The surface this antibody Fv covers is a helical face of a four helix bundle protein from the Bacteroidota/Chlorobiota group, where leucines lie among asparagines and charged side chains.

Target: MSSYKDLDIYQISLSLFLKTHPFTLKLPKHELYELGNQLRRSSDSVNTNIVEGYGRRSYKNDFIKFLVYSEASCLETISHLEKIKVLYPYLSQESEDLLNNYNLLGGKIHSFKEYVRSKWRC

Starting antibody: VH: QVQLQQSGPRLVRPSQTLSLTCAISGDSVSSSRALWSWIRQSPSRGLEWLGRTHYYYSWMNEYAVSVKSRITVNPDTSRNQFTLQLNSVTPEDTALYYCARLRFFRDGDYFDYWGQGTLVTVSS VL: QSALTQPASVSGSPGQSITISCTGTSSDVWNLNDVTWYQQHPDKAPKVLLYYVDKRPSGVSSRFSGSKSGNTASLTISGLQAEDQADYHCSSYADITTIVFGGGTKLTVL

The predicted pose of the binder on its target:
């Protein structure tokens, strides 16, 4: 592994952010700086916490800590999408699709975190 | 040591519901590191992923577009199993059906354990 | 009808190396970083050979190797043996959550 860009969880979280960001622009204008902003921030945090964890990978416990933060950001993102799904029916299908994607990503981050816990060599 | 044991009828009439069960031993259906999946195989279409159920703080399902309107995959935590229901079947649904575990491993995933397969025939 | 294209059949003699391809319809859709290869003997369920292009699960022979270039992934079997006669399937995510299999390749060992 030569870079954090080789991590599957990095590539997926980046791809999901690039889908989530324009999705938030479909919300009503008042949400641009409310739910839209919160969703953009949490979805970006999934990715950036992976990058920061990788940058600290010489310290196994630090790497794990940031992977925990990334998982938490996945759950926060899912929560925002659940609210949008209910509040804005015209977005309900796309919200559900993104929700499922972040749920899958959360499972992958969890699995990678357990790999780091058991097998990572500093 | 993980085993997936399939059960269910092998003959289903057109327009009825195909129902199959996959019992799990050696793992939990609620494991957050696994996706519990159904795959079918026919000579004309080869292997075809149908869908899955997965637990990660909540139950989520994903289904192939080709069957999304007719399929349900349900977990049963009390019996440690999961089921396939495929509604309104036609003879084109005749296939060998497998349940399989998709396991997250490092930076990838793959189907590491498969059921024994159930050949389901849809005919009058 | 697979969006991943494999040759219908390949053949080789014992001791040779053979390569099986798995090609996506467009490099804009398929990056194949998650491509997985399965071996399937008659009347048996598929068994994984490689995942994430070139990673080998424990217990899989080092004779099996993988690579990709553009929208084409390749499985290479070196030192071909009679027991390698089987069907070979590639798979990849069509999107983040949806899995697609290739049409399969029948390998005959002459």

All structures and outcomes here are computed predictions about the interface, not measurements. Numbering is sequential along each chain. Antibody residues are labelled heavy-chain or light-chain, and unlabelled residues belong to the target. Each mutant is compared with the parent, the best design so far.

The first mutant changes heavy-chain Arg33 to Ser in CDR-H1, where the arginine grazes His110, Ser111 and Glu114. Here's what the replacement does: it raises predicted affinity, and the mutant becomes the parent. The serine only brushes Ser111, and heavy-chain Phe104 loses its backbone hydrogen bond to that residue. These contacts do not explain the gain.

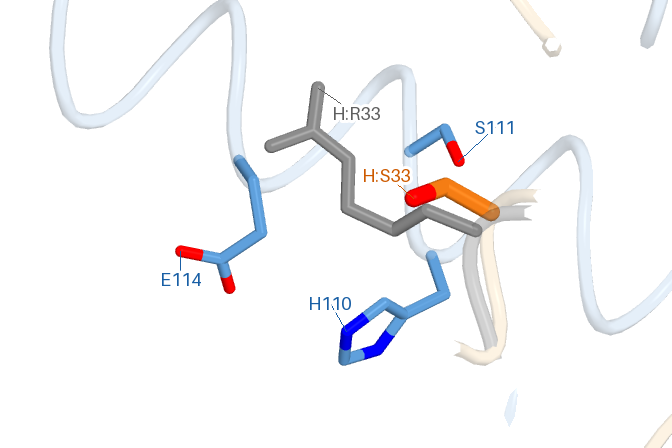
Heavy-chain Arg33 to Ser, with the old side chain gray, the new one orange, and target His110, Ser111 and Glu114 blue. Here and below, any dashes link polar atoms that lie close in one sampled model; the text follows the consensus of the predictions, so the two can differ.

The next mutant combines heavy-chain Phe104 to Asp and heavy-chain Asp107 to Tyr in CDR-H3 with light-chain Asp95 to Trp in CDR-L3. The phenylalanine rests against Leu104, Gly107, Lys108 and Ser111, while neither aspartate makes steady contact. Following these replacements, the antibody is predicted to bind far less tightly, so the parent stays. The mutant cannot be placed reliably on the target. Putting a charge where an aromatic ring was packed is a plausible cause, though no replacement is tested alone.

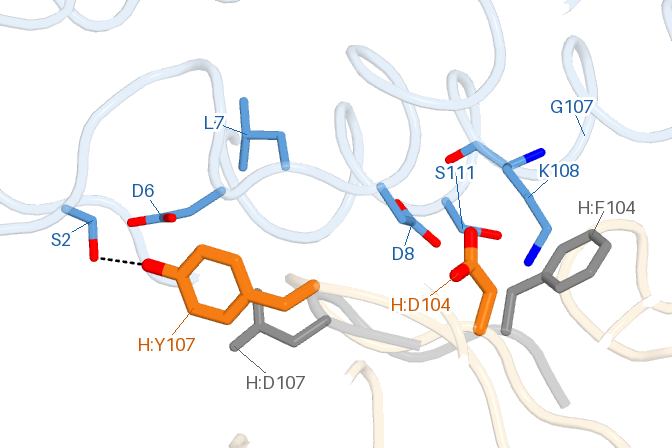
Heavy-chain Phe104 to Asp and heavy-chain Asp107 to Tyr, with target Asp8, Gly107, Lys108 and Ser111.

Light-chain Thr97 to Asn alters a CDR-L3 residue lying against Asn101 and Leu104. Versus the parent, this mutant is predicted to bind better and is carried forward. The new residue hydrogen-bonds to Asn101, and heavy-chain Phe104 regains its bond to Ser111, although heavy-chain Tyr56 loses one to the Gly106 backbone. An amide both donates and accepts hydrogen bonds, which probably suits this asparagine-rich patch.

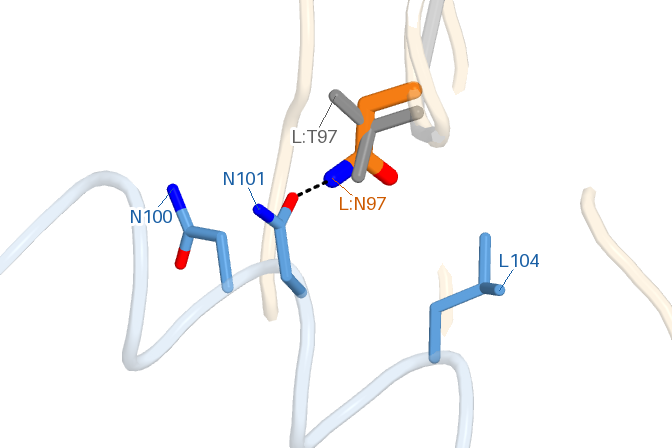
Light-chain Thr97 to Asn, with target Asn100, Asn101 and Leu104.

In CDR-H2, heavy-chain Met60 to Ser shortens a side chain that contacts Leu99 and Asn103. The replacement raises computed affinity and is kept. Serine hydrogen-bonds to Asn100 and still touches Asn103, which gains a bond to the backbone of heavy-chain Ser58. A small polar residue may let the loop settle against these asparagines, outweighing the approach of heavy-chain Glu62 to the similarly charged Asp97.

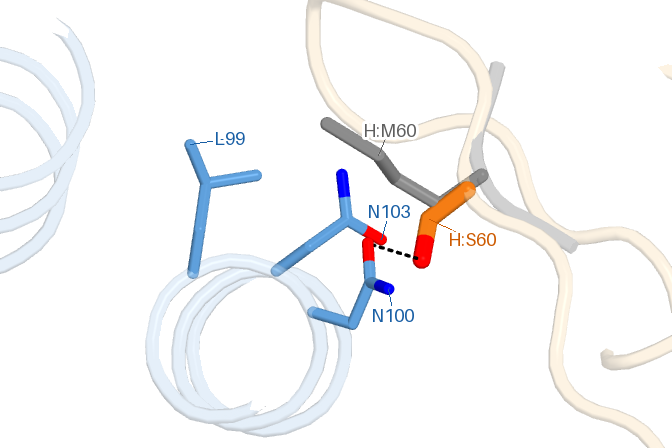
Heavy-chain Met60 to Ser, with target Leu99, Asn100 and Asn103.

Light-chain Tyr93 to Arg changes a CDR-L3 residue with no consistent target contact. Following this replacement, the antibody is expected to bind more tightly, and it becomes the parent. The arginine sits near Lys108, a pairing that would ordinarily repel, so the contacts leave the improvement unexplained.

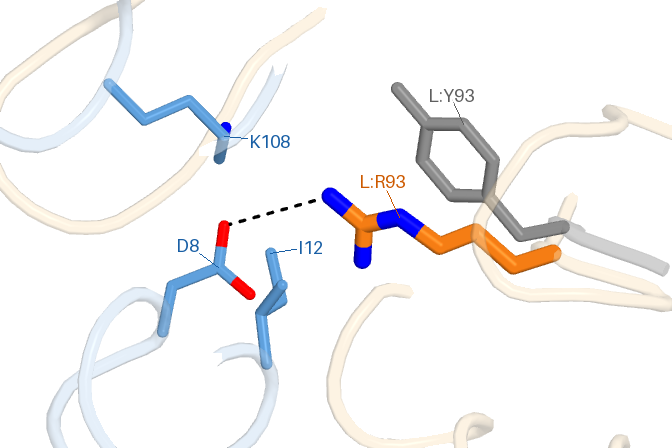
Light-chain Tyr93 to Arg, with target Asp8, Ile12 and Lys108.

Another mutant joins heavy-chain Tyr57 to Ser and heavy-chain Ser58 to Arg in CDR-H2 with heavy-chain Asp107 to Gly in CDR-H3. In the parent, the tyrosine leans on Leu75, the serine's backbone bonds to Asn103, and the aspartate skims Asp8. Versus the parent, the combination is predicted to bind better, and all three replacements are kept.

Heavy-chain Ser57 now hydrogen-bonds to Asn103 through both backbone and side chain, while heavy-chain His54 and heavy-chain Tyr56 give up their bonds to it. Heavy-chain Arg58 keeps the backbone bond, lies along Leu99 and Asn103, and forms a salt bridge with Glu96, despite nearby Lys85. The backbone of heavy-chain Gly108 gains a bond to Asp8, perhaps helped by removal of the neighboring negative charge. Any of these changes could contribute.

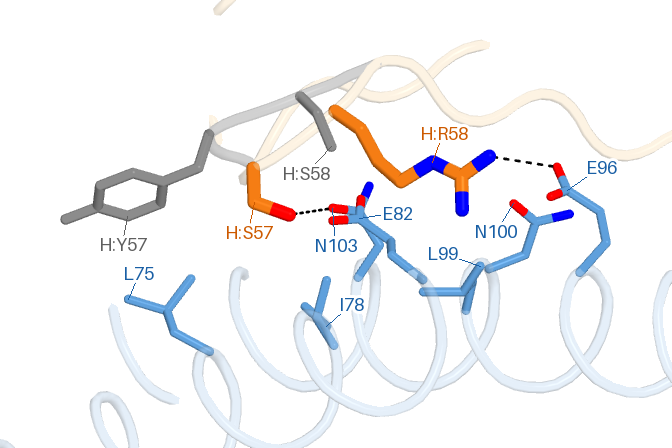
Heavy-chain Ser58 to Arg and heavy-chain Tyr57 to Ser, with target Leu75, Glu96, Leu99 and Asn103.

Heavy-chain Ser32 to Gly removes a CDR-H1 side chain from a position in faint contact with Gly107 and His110. This leaves predicted affinity about the same, and the parent stays. Glycine still brushes Gly107, suggesting that the hydroxyl adds little.

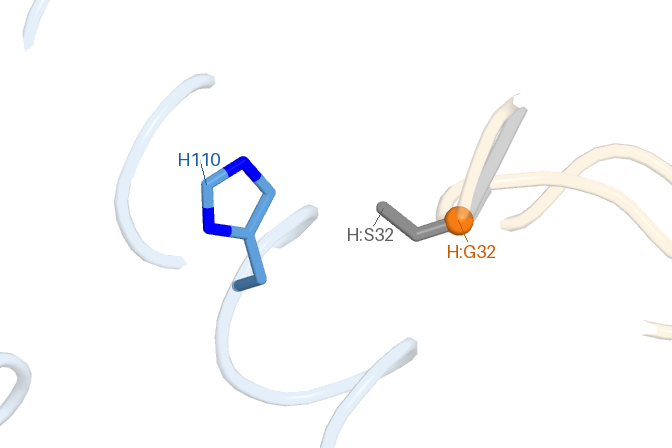
Heavy-chain Ser32 to Gly, with target His110.

Heavy-chain Ser33 to Arg restores the starting residue where serine just reaches Ser111. Following this reversal, the antibody is expected to bind about as tightly as the parent, so serine remains. Arginine lies against His110 and Ser111, and heavy-chain Phe104 gains a backbone bond to Ser111. Serine's earlier advantage therefore seems to depend on the surrounding sequence.

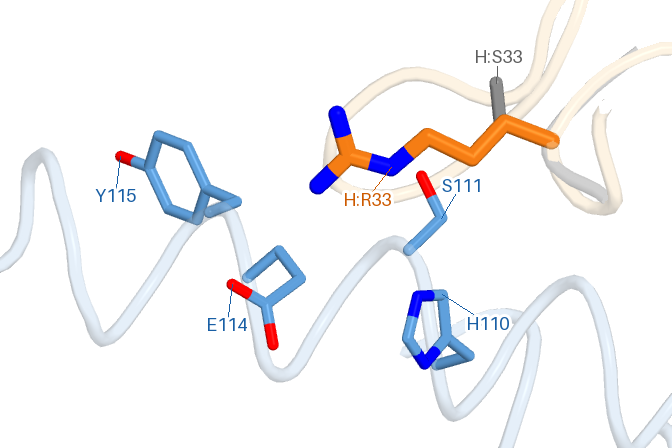
Heavy-chain Ser33 to Arg, with target His110, Ser111, Glu114 and Tyr115.

In CDR-L2, light-chain Tyr52 to Phe takes the hydroxyl off a ring that touches Asp8. Versus the parent, the mutant is predicted to bind about equally well and is not kept. The ring now meets Asp6, and light-chain Asn31 hydrogen-bonds to Gln11. The hydroxyl appears dispensable.

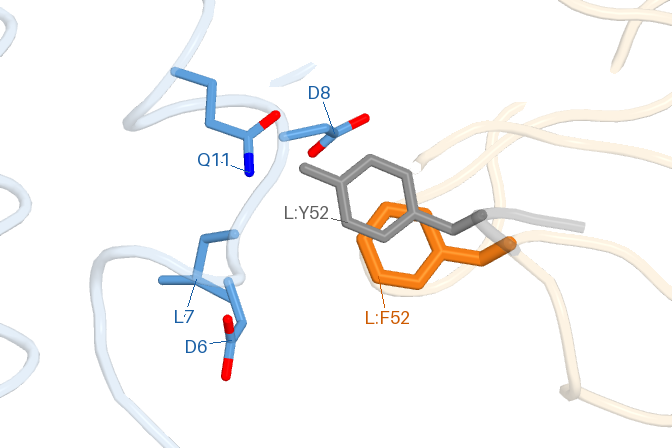
Light-chain Tyr52 to Phe, with target Asp6, Leu7, Asp8 and Gln11.

Light-chain Tyr52 to Ala removes that whole ring from beside Asp8. Computed affinity is essentially unchanged, and tyrosine stays. Alanine makes no lasting contact, so the two mutants together suggest that this position contributes little.

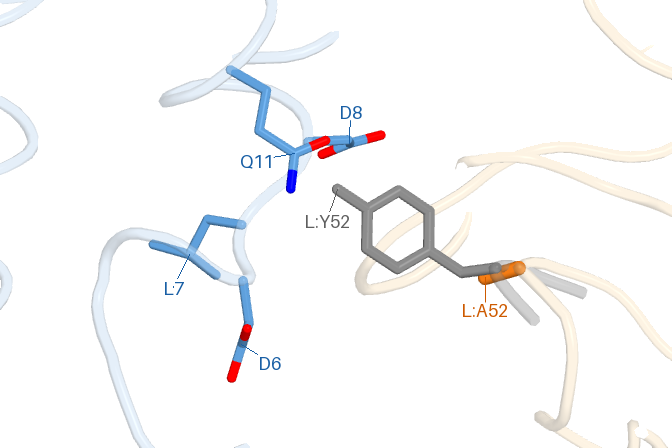
Light-chain Tyr52 to Ala, with target Asp6, Leu7, Asp8 and Gln11.

Heavy-chain Tyr55 to Phe alters a CDR-H2 residue that only grazes Asn103. Following the replacement, predicted binding is about as tight as before, and the parent is retained. Phenylalanine has no steady contact, and there was probably little to lose.

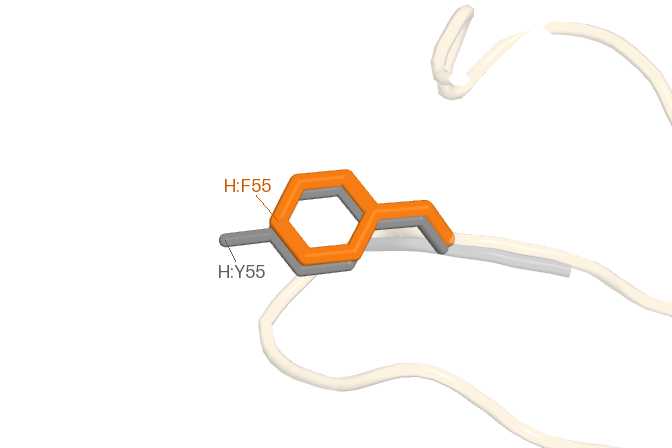
Heavy-chain Tyr55 to Phe, with no target residue near enough to be drawn.

Heavy-chain Ser60 to Arg lengthens the residue that hydrogen-bonds to Asn100. Versus the parent, this mutant is predicted to bind far worse and is dropped. Arginine keeps that bond, adds a salt bridge with Glu82 and contacts Leu99 and Asn103, but heavy-chain Ser57 loses its bonds to Asn103. Since methionine also trailed serine, long side chains here may disturb the loop's fit, even while adding contacts of their own.

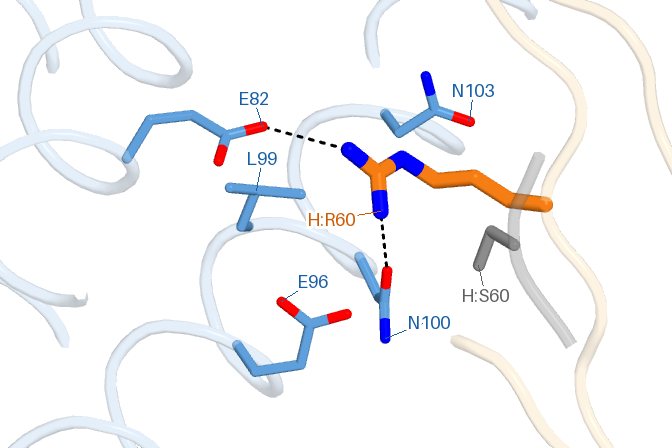
Heavy-chain Ser60 to Arg, with target Glu82, Leu99, Asn100 and Asn103.

Heavy-chain Arg106 to Asp reverses the charge of a CDR-H3 residue resting on Tyr115. The replacement keeps predicted affinity roughly level and is not adopted. Aspartate also rests on Tyr115, so this contact seems indifferent to charge.

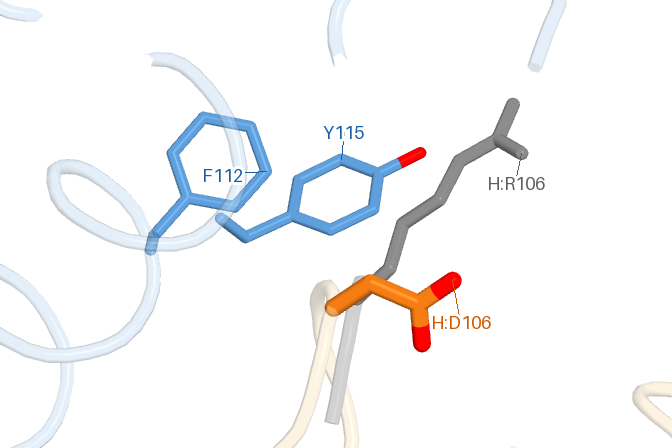
Heavy-chain Arg106 to Asp, with target Phe112 and Tyr115.

Heavy-chain Tyr56 to His changes a CDR-H2 residue that hydrogen-bonds to Glu71 and nestles against it, Leu75, Asn103, Gly106 and Gly107. Following this replacement, the antibody is expected to bind less tightly, so tyrosine stays. Histidine bonds to Glu71, Asn103 and the Gly106 backbone, but no longer covers Leu75. Heavy-chain Ser57 also loses its bonds to Asn103, and heavy-chain Arg58 its salt bridge. The larger ring may better fill the space over the glycines and hold its neighbors in place.

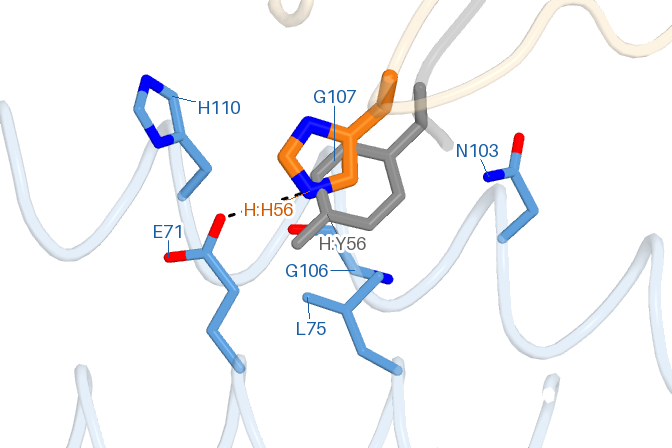
Heavy-chain Tyr56 to His, with target Glu71, Leu75, Asn103, Gly106, Gly107 and His110.

Heavy-chain His54 to Phe and heavy-chain Ser57 to Gly in CDR-H2 come together with light-chain Ile96 to Trp in CDR-L3. The histidine skims Asn103, Leu104 and Gly107, the serine bonds to Asn103, and the isoleucine contacts Ile12 and Leu16. Versus the parent, the mutant is predicted to bind far worse and is set aside. Both new rings make broader contact, and tryptophan hydrogen-bonds to Asn101. However, glycine loses hold of Asn103, while heavy-chain Ser60 and heavy-chain Glu62 lose their bonds to Asn100. The disrupted polar network may be responsible, but the replacements cannot be judged separately.

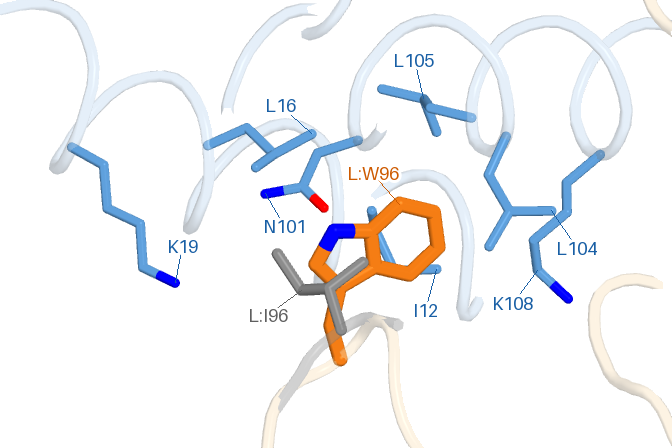
Light-chain Ile96 to Trp, with target Ile12, Leu16, Asn101, Leu104, Leu105 and Lys108.

A further mutant combines heavy-chain His54 to Gln, heavy-chain Arg106 to Trp and heavy-chain Asp109 to Met. The histidine lightly touches Asn103, Leu104 and Gly107, the arginine meets Tyr115, and the CDR-H3 aspartate forms a salt bridge with Lys108. Together the replacements sharply lower predicted affinity, and the parent stays. Glutamine bonds to the Asn103 backbone and tryptophan keeps the Tyr115 contact, but methionine finds no steady partner, and heavy-chain Gly108 loses its bond to Asp8. The missing salt bridge is a likely contributor, though it is not tested alone.

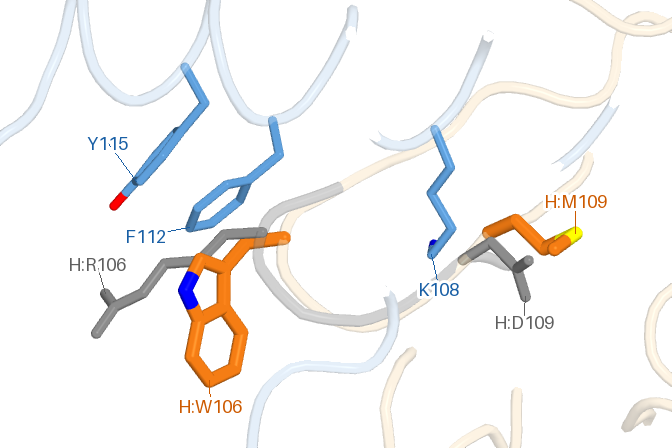
Heavy-chain Arg106 to Trp and heavy-chain Asp109 to Met, with target Lys108, Phe112 and Tyr115.

The best design carries the heavy-chain replacements Arg33 to Ser, Tyr57 to Ser, Ser58 to Arg, Met60 to Ser and Asp107 to Gly, plus the light-chain replacements Tyr93 to Arg and Thr97 to Asn. It is predicted to bind far better than the starting antibody, with a confidently modelled interface.

Final antibody: VH: QVQLQQSGPRLVRPSQTLSLTCAISGDSVSSSSALWSWIRQSPSRGLEWLGRTHYYSRWSNEYAVSVKSRITVNPDTSRNQFTLQLNSVTPEDTALYYCARLRFFRGGDYFDYWGQGTLVTVSS VL: QSALTQPASVSGSPGQSITISCTGTSSDVWNLNDVTWYQQHPDKAPKVLLYYVDKRPSGVSSRFSGSKSGNTASLTISGLQAEDQADYHCSSRADINTIVFGGGTKLTVL

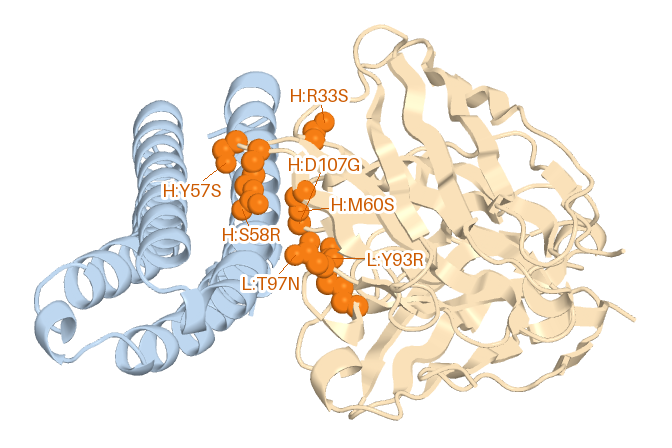
The final complex, with the target pale blue, the antibody pale orange, and side chains that differ from the start as orange spheres.

Against this target, the predictions favor aromatic packing surrounded by well-placed polar groups. Heavy-chain Tyr56 covers Gly106 and Gly107 while reaching Glu71, and heavy-chain Phe104 covers the patch around Leu104. Small polar residues suit the asparagines: heavy-chain Ser57 at Asn103, heavy-chain Ser60 at Asn100 and light-chain Asn97 at Asn101. Heavy-chain Arg58 and heavy-chain Asp109 complement the charges of Glu96 and Lys108, and light-chain Ile96 supplies an aliphatic contact with Ile12 and Leu16. Among these, only heavy-chain positions 56 and 60 and light-chain position 97 are tested singly.

Arginine is also favored at light-chain position 93, for unclear reasons, while heavy-chain positions 32, 55 and 106 and light-chain position 52 tolerate the single replacements tried. The predictions argue against a long side chain at heavy-chain position 60, histidine at heavy-chain position 56, and combinations that give up the central phenylalanine, the Lys108 salt bridge or the hydrogen bonds to Asn100 and Asn103.